Designing a minibinder against chromate reductase

The target is chromate reductase: MPTPQPIKLLGLCGSLRKASNSLAVIRTLAESLPGHIHMPLFPLHDIPPYNADLDGDLCPDEVRKLKQAIGDCQGLVLCSPEYNYGISGVLKNALDWASRPSMNSPLKGKPALIMTSSPSFAGGVRAQVQIRETLTACLSRPLNRAQVVVNHANDKVKDGKLTDQPSIDFMLAAIDDLVAEIRLVEGA

The starting binder has this sequence: MKTRAELEESFAEFRGRAPEDIRKYVAARASGEADERYTPDELATMYQIKRGQAEELLRKFERENR

All structures and binding outcomes here come from computed models of the complex, not from measurements.

What happens with p.Glu42Trp, which puts a bulky aromatic ring in the binder's second helix? The variant scores below the starting design. Neither binder settles into a reliable position on the target, so there are no dependable contacts to explain the difference.

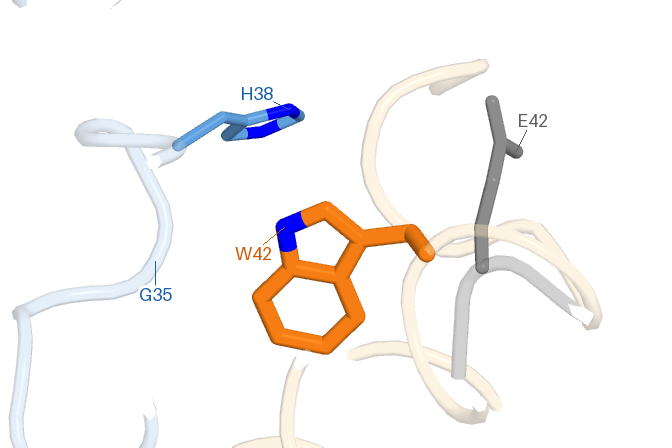
Mutation p.Glu42Trp near target Gly35 and His38, with the old binder laid onto the new pose, the old side chain gray, the new one orange and target residues blue. The close-ups each come from a single predicted structure, whose polar contacts are dashed; the description keeps to bonds found in a majority of the models.

How does p.Glu42Ile, a smaller hydrophobic replacement at the same position, fare? It is also a predicted loss against the starting design. The binder's placement remains uncertain, leaving the cause open, and Glu42 stays.

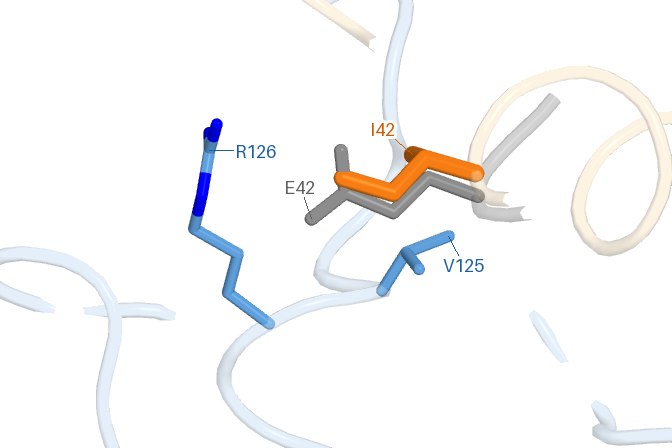
Mutation p.Glu42Ile with target Val125 and Arg126.

What does p.Met46Val do, one turn further along that helix? The modelled interface improves, and this becomes the best design so far. The binder now has a well-defined position, with Val46 resting against target Ala122, Val125 and Asn151. A compact hydrophobic side chain probably fits this spot more readily than long, flexible methionine.

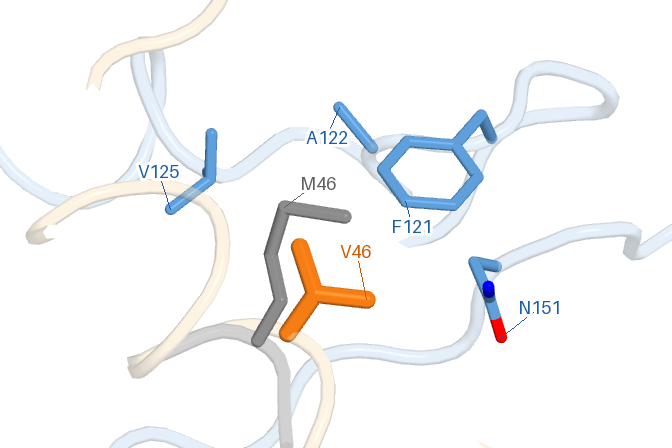
Mutation p.Met46Val with target Phe121, Ala122, Val125 and Asn151.

With Val46 carried forward, what follows from p.Tyr47Leu next door? The variant is a far poorer predicted binder, so tyrosine stays. Binder Tyr47 lies against target Phe121 and hydrogen-bonds to target Asn151, whereas with leucine the binder can no longer be placed reliably. The shorter, branched side chain may fit poorly against Phe121, though this variant cannot separate shape from hydrogen bonding.

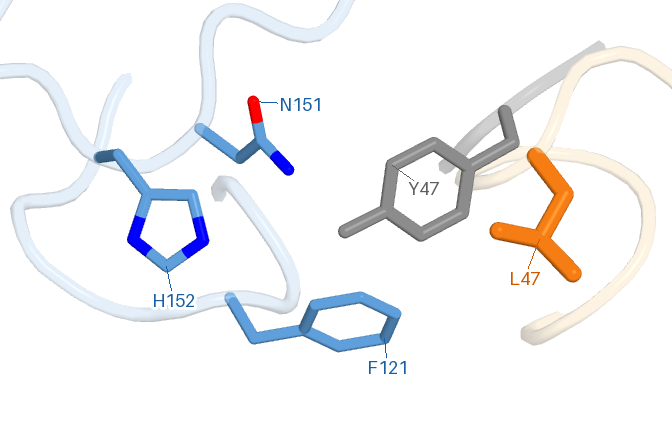
Mutation p.Tyr47Leu with target Phe121, Asn151 and His152.

How does the binder's first helix take p.Leu7Tyr? The mutation is computed to be favorable and is kept. Leu7 touches only Asp169 of the target, while Tyr7 also reaches Leu172 and Ala173 on the same target helix. Binder Met1 gains contact with target Ile175 and Asp176 as well. The larger ring plausibly covers more nonpolar surface and helps seat this end of the binder.

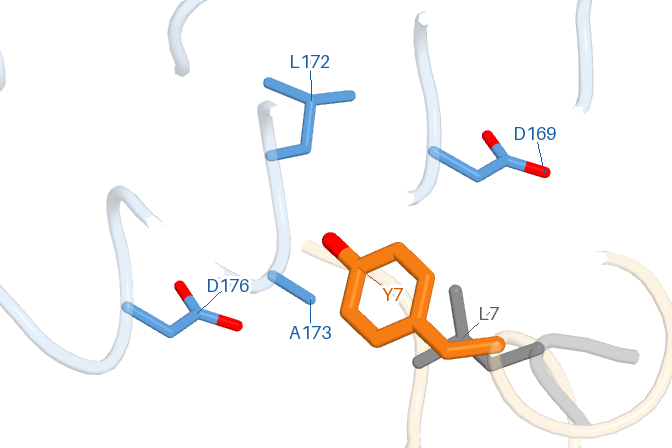
Mutation p.Leu7Tyr with target Asp169, Leu172, Ala173 and Asp176.

What if p.Met1Arg puts a positive side chain at the binder's N-terminus? The prediction is essentially unchanged, and Met1 stays. Methionine's packing against target Pro34, Ile175 and Asp176 gives way to a salt bridge with Asp176. Elsewhere, binder Asp21 gains hydrogen bonds to target Asn151 and His152, while binder Val46 loses touch with target Val125. These gains and losses may simply cancel.

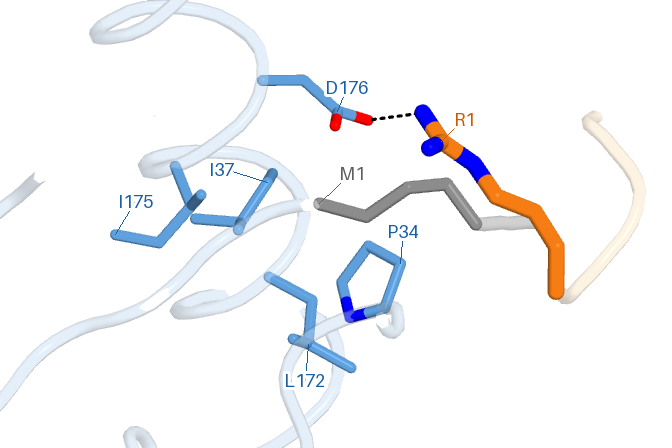
Mutation p.Met1Arg with target Pro34, Ile37, Leu172, Ile175 and Asp176.

What comes of p.Phe11Ile, which removes a ring from the first helix? The modelled interface deteriorates, so Phe11 is retained. Phenylalanine spans target Phe170 and Ala173, but isoleucine reaches only Phe170, and binder Met1 also loses its contact with target Ile175. The ring's reach seems to matter along this target helix.

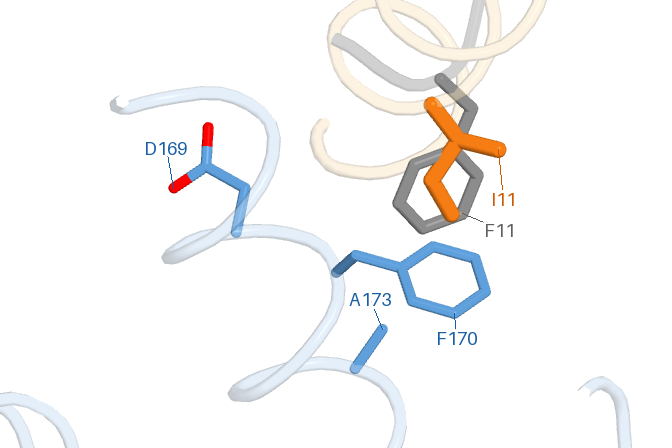
Mutation p.Phe11Ile with target Asp169, Phe170 and Ala173.

Does p.Leu43Ile, which moves a side-chain branch in the second helix, make a difference? It gives a predicted gain and joins the best design so far. Both residues sit against target Phe121, so the contacts do not explain the result. A closer fit to the ring is one possibility.

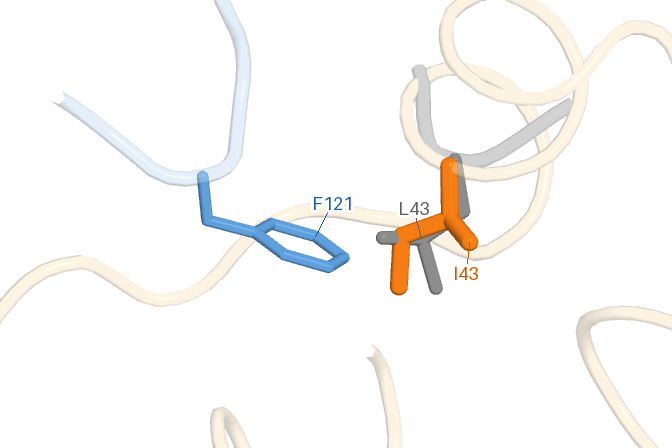
Mutation p.Leu43Ile with target Phe121.

What about p.Phe14Ile, back in the first helix? This variant is a better predicted binder, and Ile14 is carried forward. Phe14 only grazes target Asn151, Lys156 and Pro166, whereas Ile14 nestles against Pro166 and Phe170. The same exchange is unfavorable at binder position 11, which suggests that local shape decides whether a ring or a compact branch serves better.

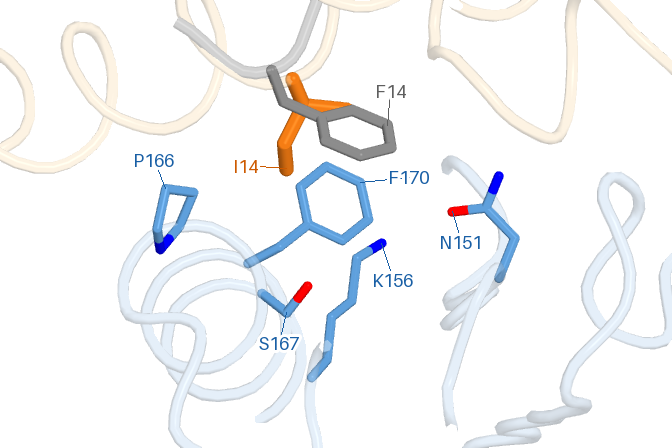
Mutation p.Phe14Ile with target Asn151, Lys156, Pro166, Ser167 and Phe170.

How does the N-terminus respond to the negative charge of p.Met1Asp? The variant scores level with the best design so far and is set aside. Met1 here contacts target Pro34, Leu172, Ile175 and Asp176, while aspartate merely brushes Pro34. Together with the arginine result, this implies that the terminal side chain contributes little, perhaps because chain ends tend to be mobile.

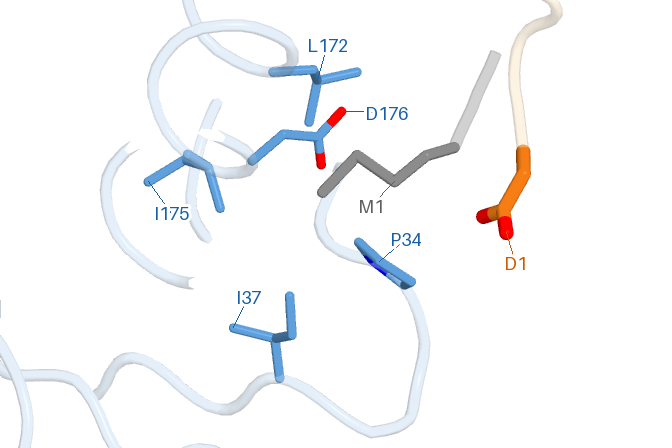
Mutation p.Met1Asp with target Pro34, Ile37, Leu172, Ile175 and Asp176.

What results when p.Thr45Ile makes the second helix more hydrophobic? There is no clear predicted gain or loss, and Thr45 stays. Both side chains lie against target Val125 and Gln147. Isoleucine finds no new partner, and threonine's hydroxyl appears dispensable.

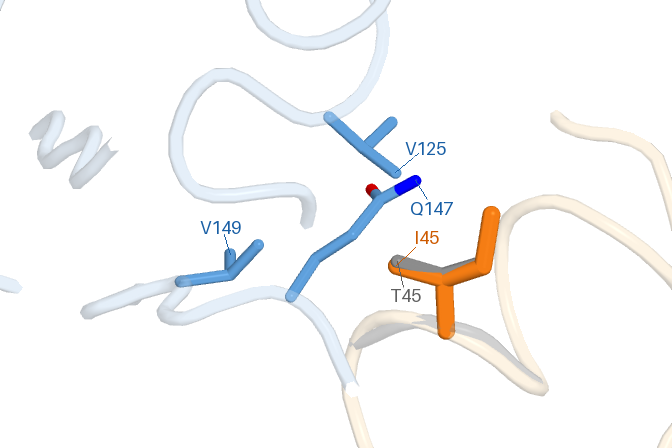
Mutation p.Thr45Ile with target Val125, Gln147 and Val149.

What is the effect of p.Glu36Asp, which shortens an acidic side chain in the loop between the binder's helices? The mutation is computed to be neutral and is not adopted. Glu36 leans on target Tyr85, hydrogen-bonds to it and forms a salt bridge with target Arg126. Aspartate keeps only the hydrogen bond, so the salt bridge and packing apparently add little.

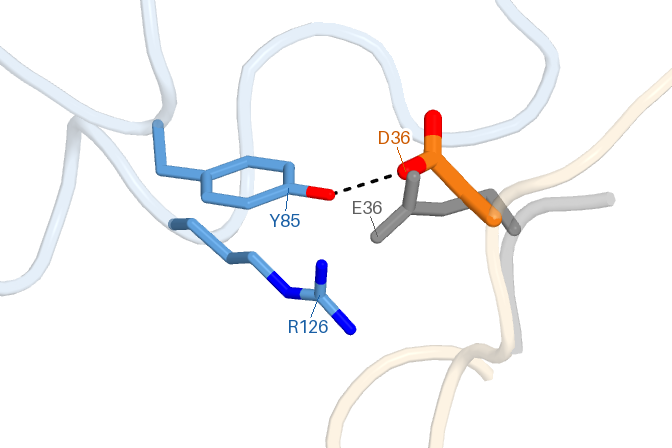
Mutation p.Glu36Asp with target Tyr85 and Arg126.

How does p.Tyr47Met, a flexible chain in place of a ring, compare? It scores about the same as the best design so far, which keeps Tyr47. Methionine loses the hydrogen bond to target Asn151 but stays against target Phe121, which binder Asp21 now touches too. The hydrogen bond therefore looks optional, and unbranched methionine may adapt to Phe121 where leucine cannot. The comparison is imperfect, because the leucine variant lacks the mutations at binder positions 7, 14 and 43.

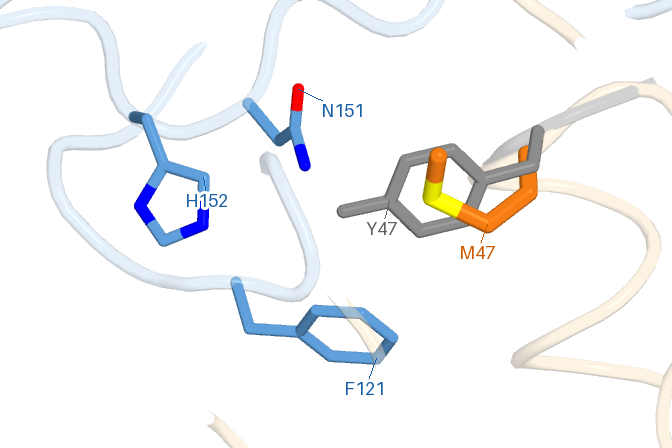
Mutation p.Tyr47Met with target Phe121, Asn151 and His152.

Does removing a charge from the first helix with p.Glu13Val matter? The modelled interface is about as good as before, and Glu13 remains. Either residue rests on target Pro166, which suggests that this contact depends on side-chain carbon atoms and has little use for the charge.

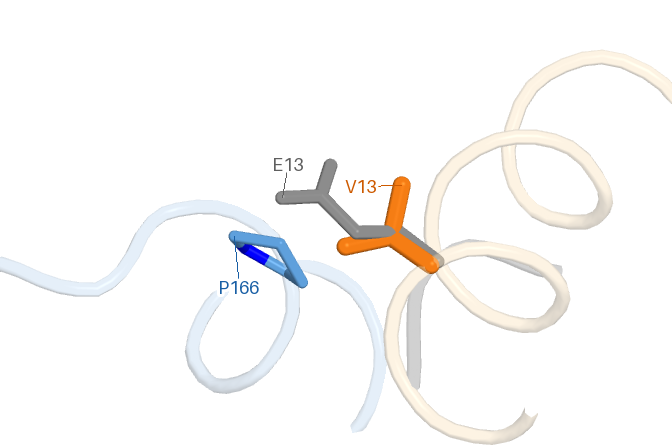
Mutation p.Glu13Val with target Pro166.

What happens when p.Thr45Ala trims a side chain in the second helix? The prediction hardly moves, and threonine again stays. Alanine only skims target Val125 and Gln147, where threonine makes fuller contact. Since both a larger and a smaller residue are tolerated, this position probably carries little of the interface.

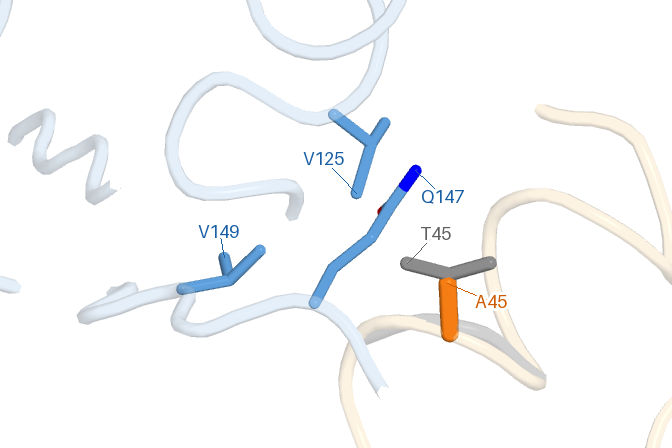
Mutation p.Thr45Ala with target Val125, Gln147 and Val149.

And what of p.Tyr25Gly, which removes a side chain from the first helix? The predicted loss is large, and the mutation is dropped. Tyr25 presses against target Phe121, while glycine makes no lasting contact with the target, and binder Val46 also parts from target Val125. Uncovering Phe121 is a likely cause, and glycine's flexibility may loosen the helix as well.

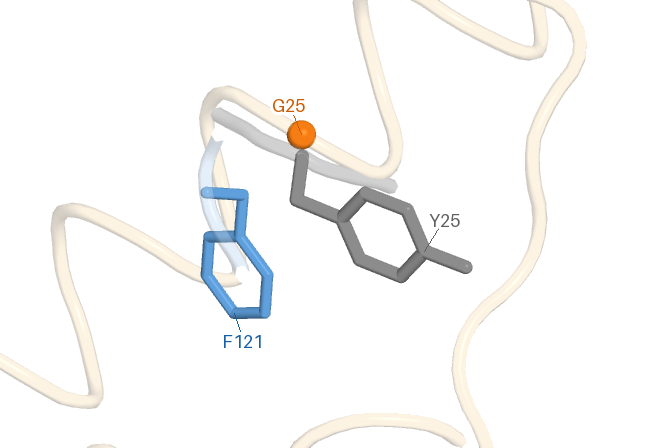
Mutation p.Tyr25Gly with target Phe121.

What does p.Arg17Tyr, a charge exchanged for a ring in the same helix, bring? The variant scores far below the best design so far, so Arg17 stays. Arginine forms a salt bridge with target Asp164, despite lying near the positive charge of target Lys156. Tyrosine avoids that repulsion but offers Asp164 only a neutral hydrogen bond. The charge pair appears to be worth much more than the repulsion costs.

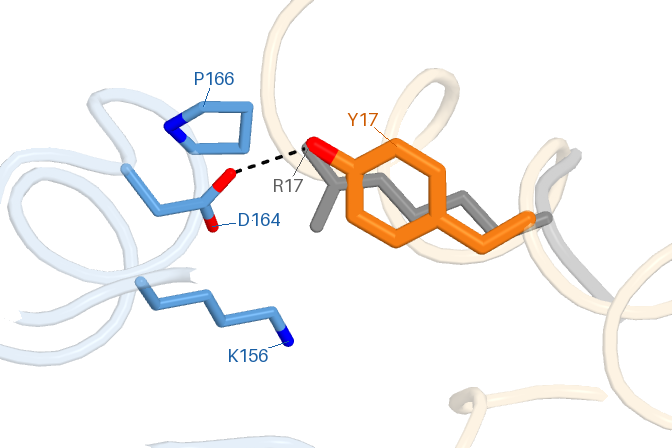
Mutation p.Arg17Tyr with target Lys156, Asp164 and Pro166.

The best design overall carries p.Leu7Tyr + p.Phe14Ile + p.Leu43Ile + p.Met46Val. It is a far better predicted binder than the start, and its interface is modelled with confidence. Its sequence is: MKTRAEYEESFAEIRGRAPEDIRKYVAARASGEADERYTPDEIATVYQIKRGQAEELLRKFERENR

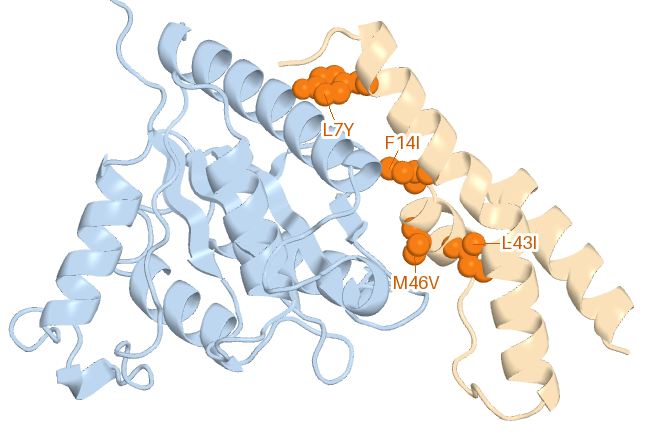
The whole final complex, with the target pale blue, the binder pale orange and the side chains that differ from the start as orange spheres.

The predictions favor a binder that covers two largely hydrophobic areas of this target. At the first, binder Ile22, Tyr25, Tyr38, Ile43 and Tyr47 gather around target Phe121, while Val46 meets target Ala122 and Val125. The favored choices are tyrosine at binder position 25, isoleucine at 43, compact valine at 46, and tyrosine or methionine at 47. At the second area, the target helix from Pro166 to Ala173, they are aromatic rings at binder positions 7 and 11 and the smaller isoleucine at 14.

Among charged residues, the predictions favor binder Arg17 opposite target Asp164. Binder Glu42, which pairs with target Arg126 in the final model, also seems worth keeping, although its replacements are compared only in uncertainly placed designs. Binder positions 1, 13, 36 and 45 tolerate the changes tried but gain nothing from them. The changes to avoid are isoleucine at 11 and, above all, glycine at 25, leucine at 47 and a tyrosine that breaks the salt bridge at 17.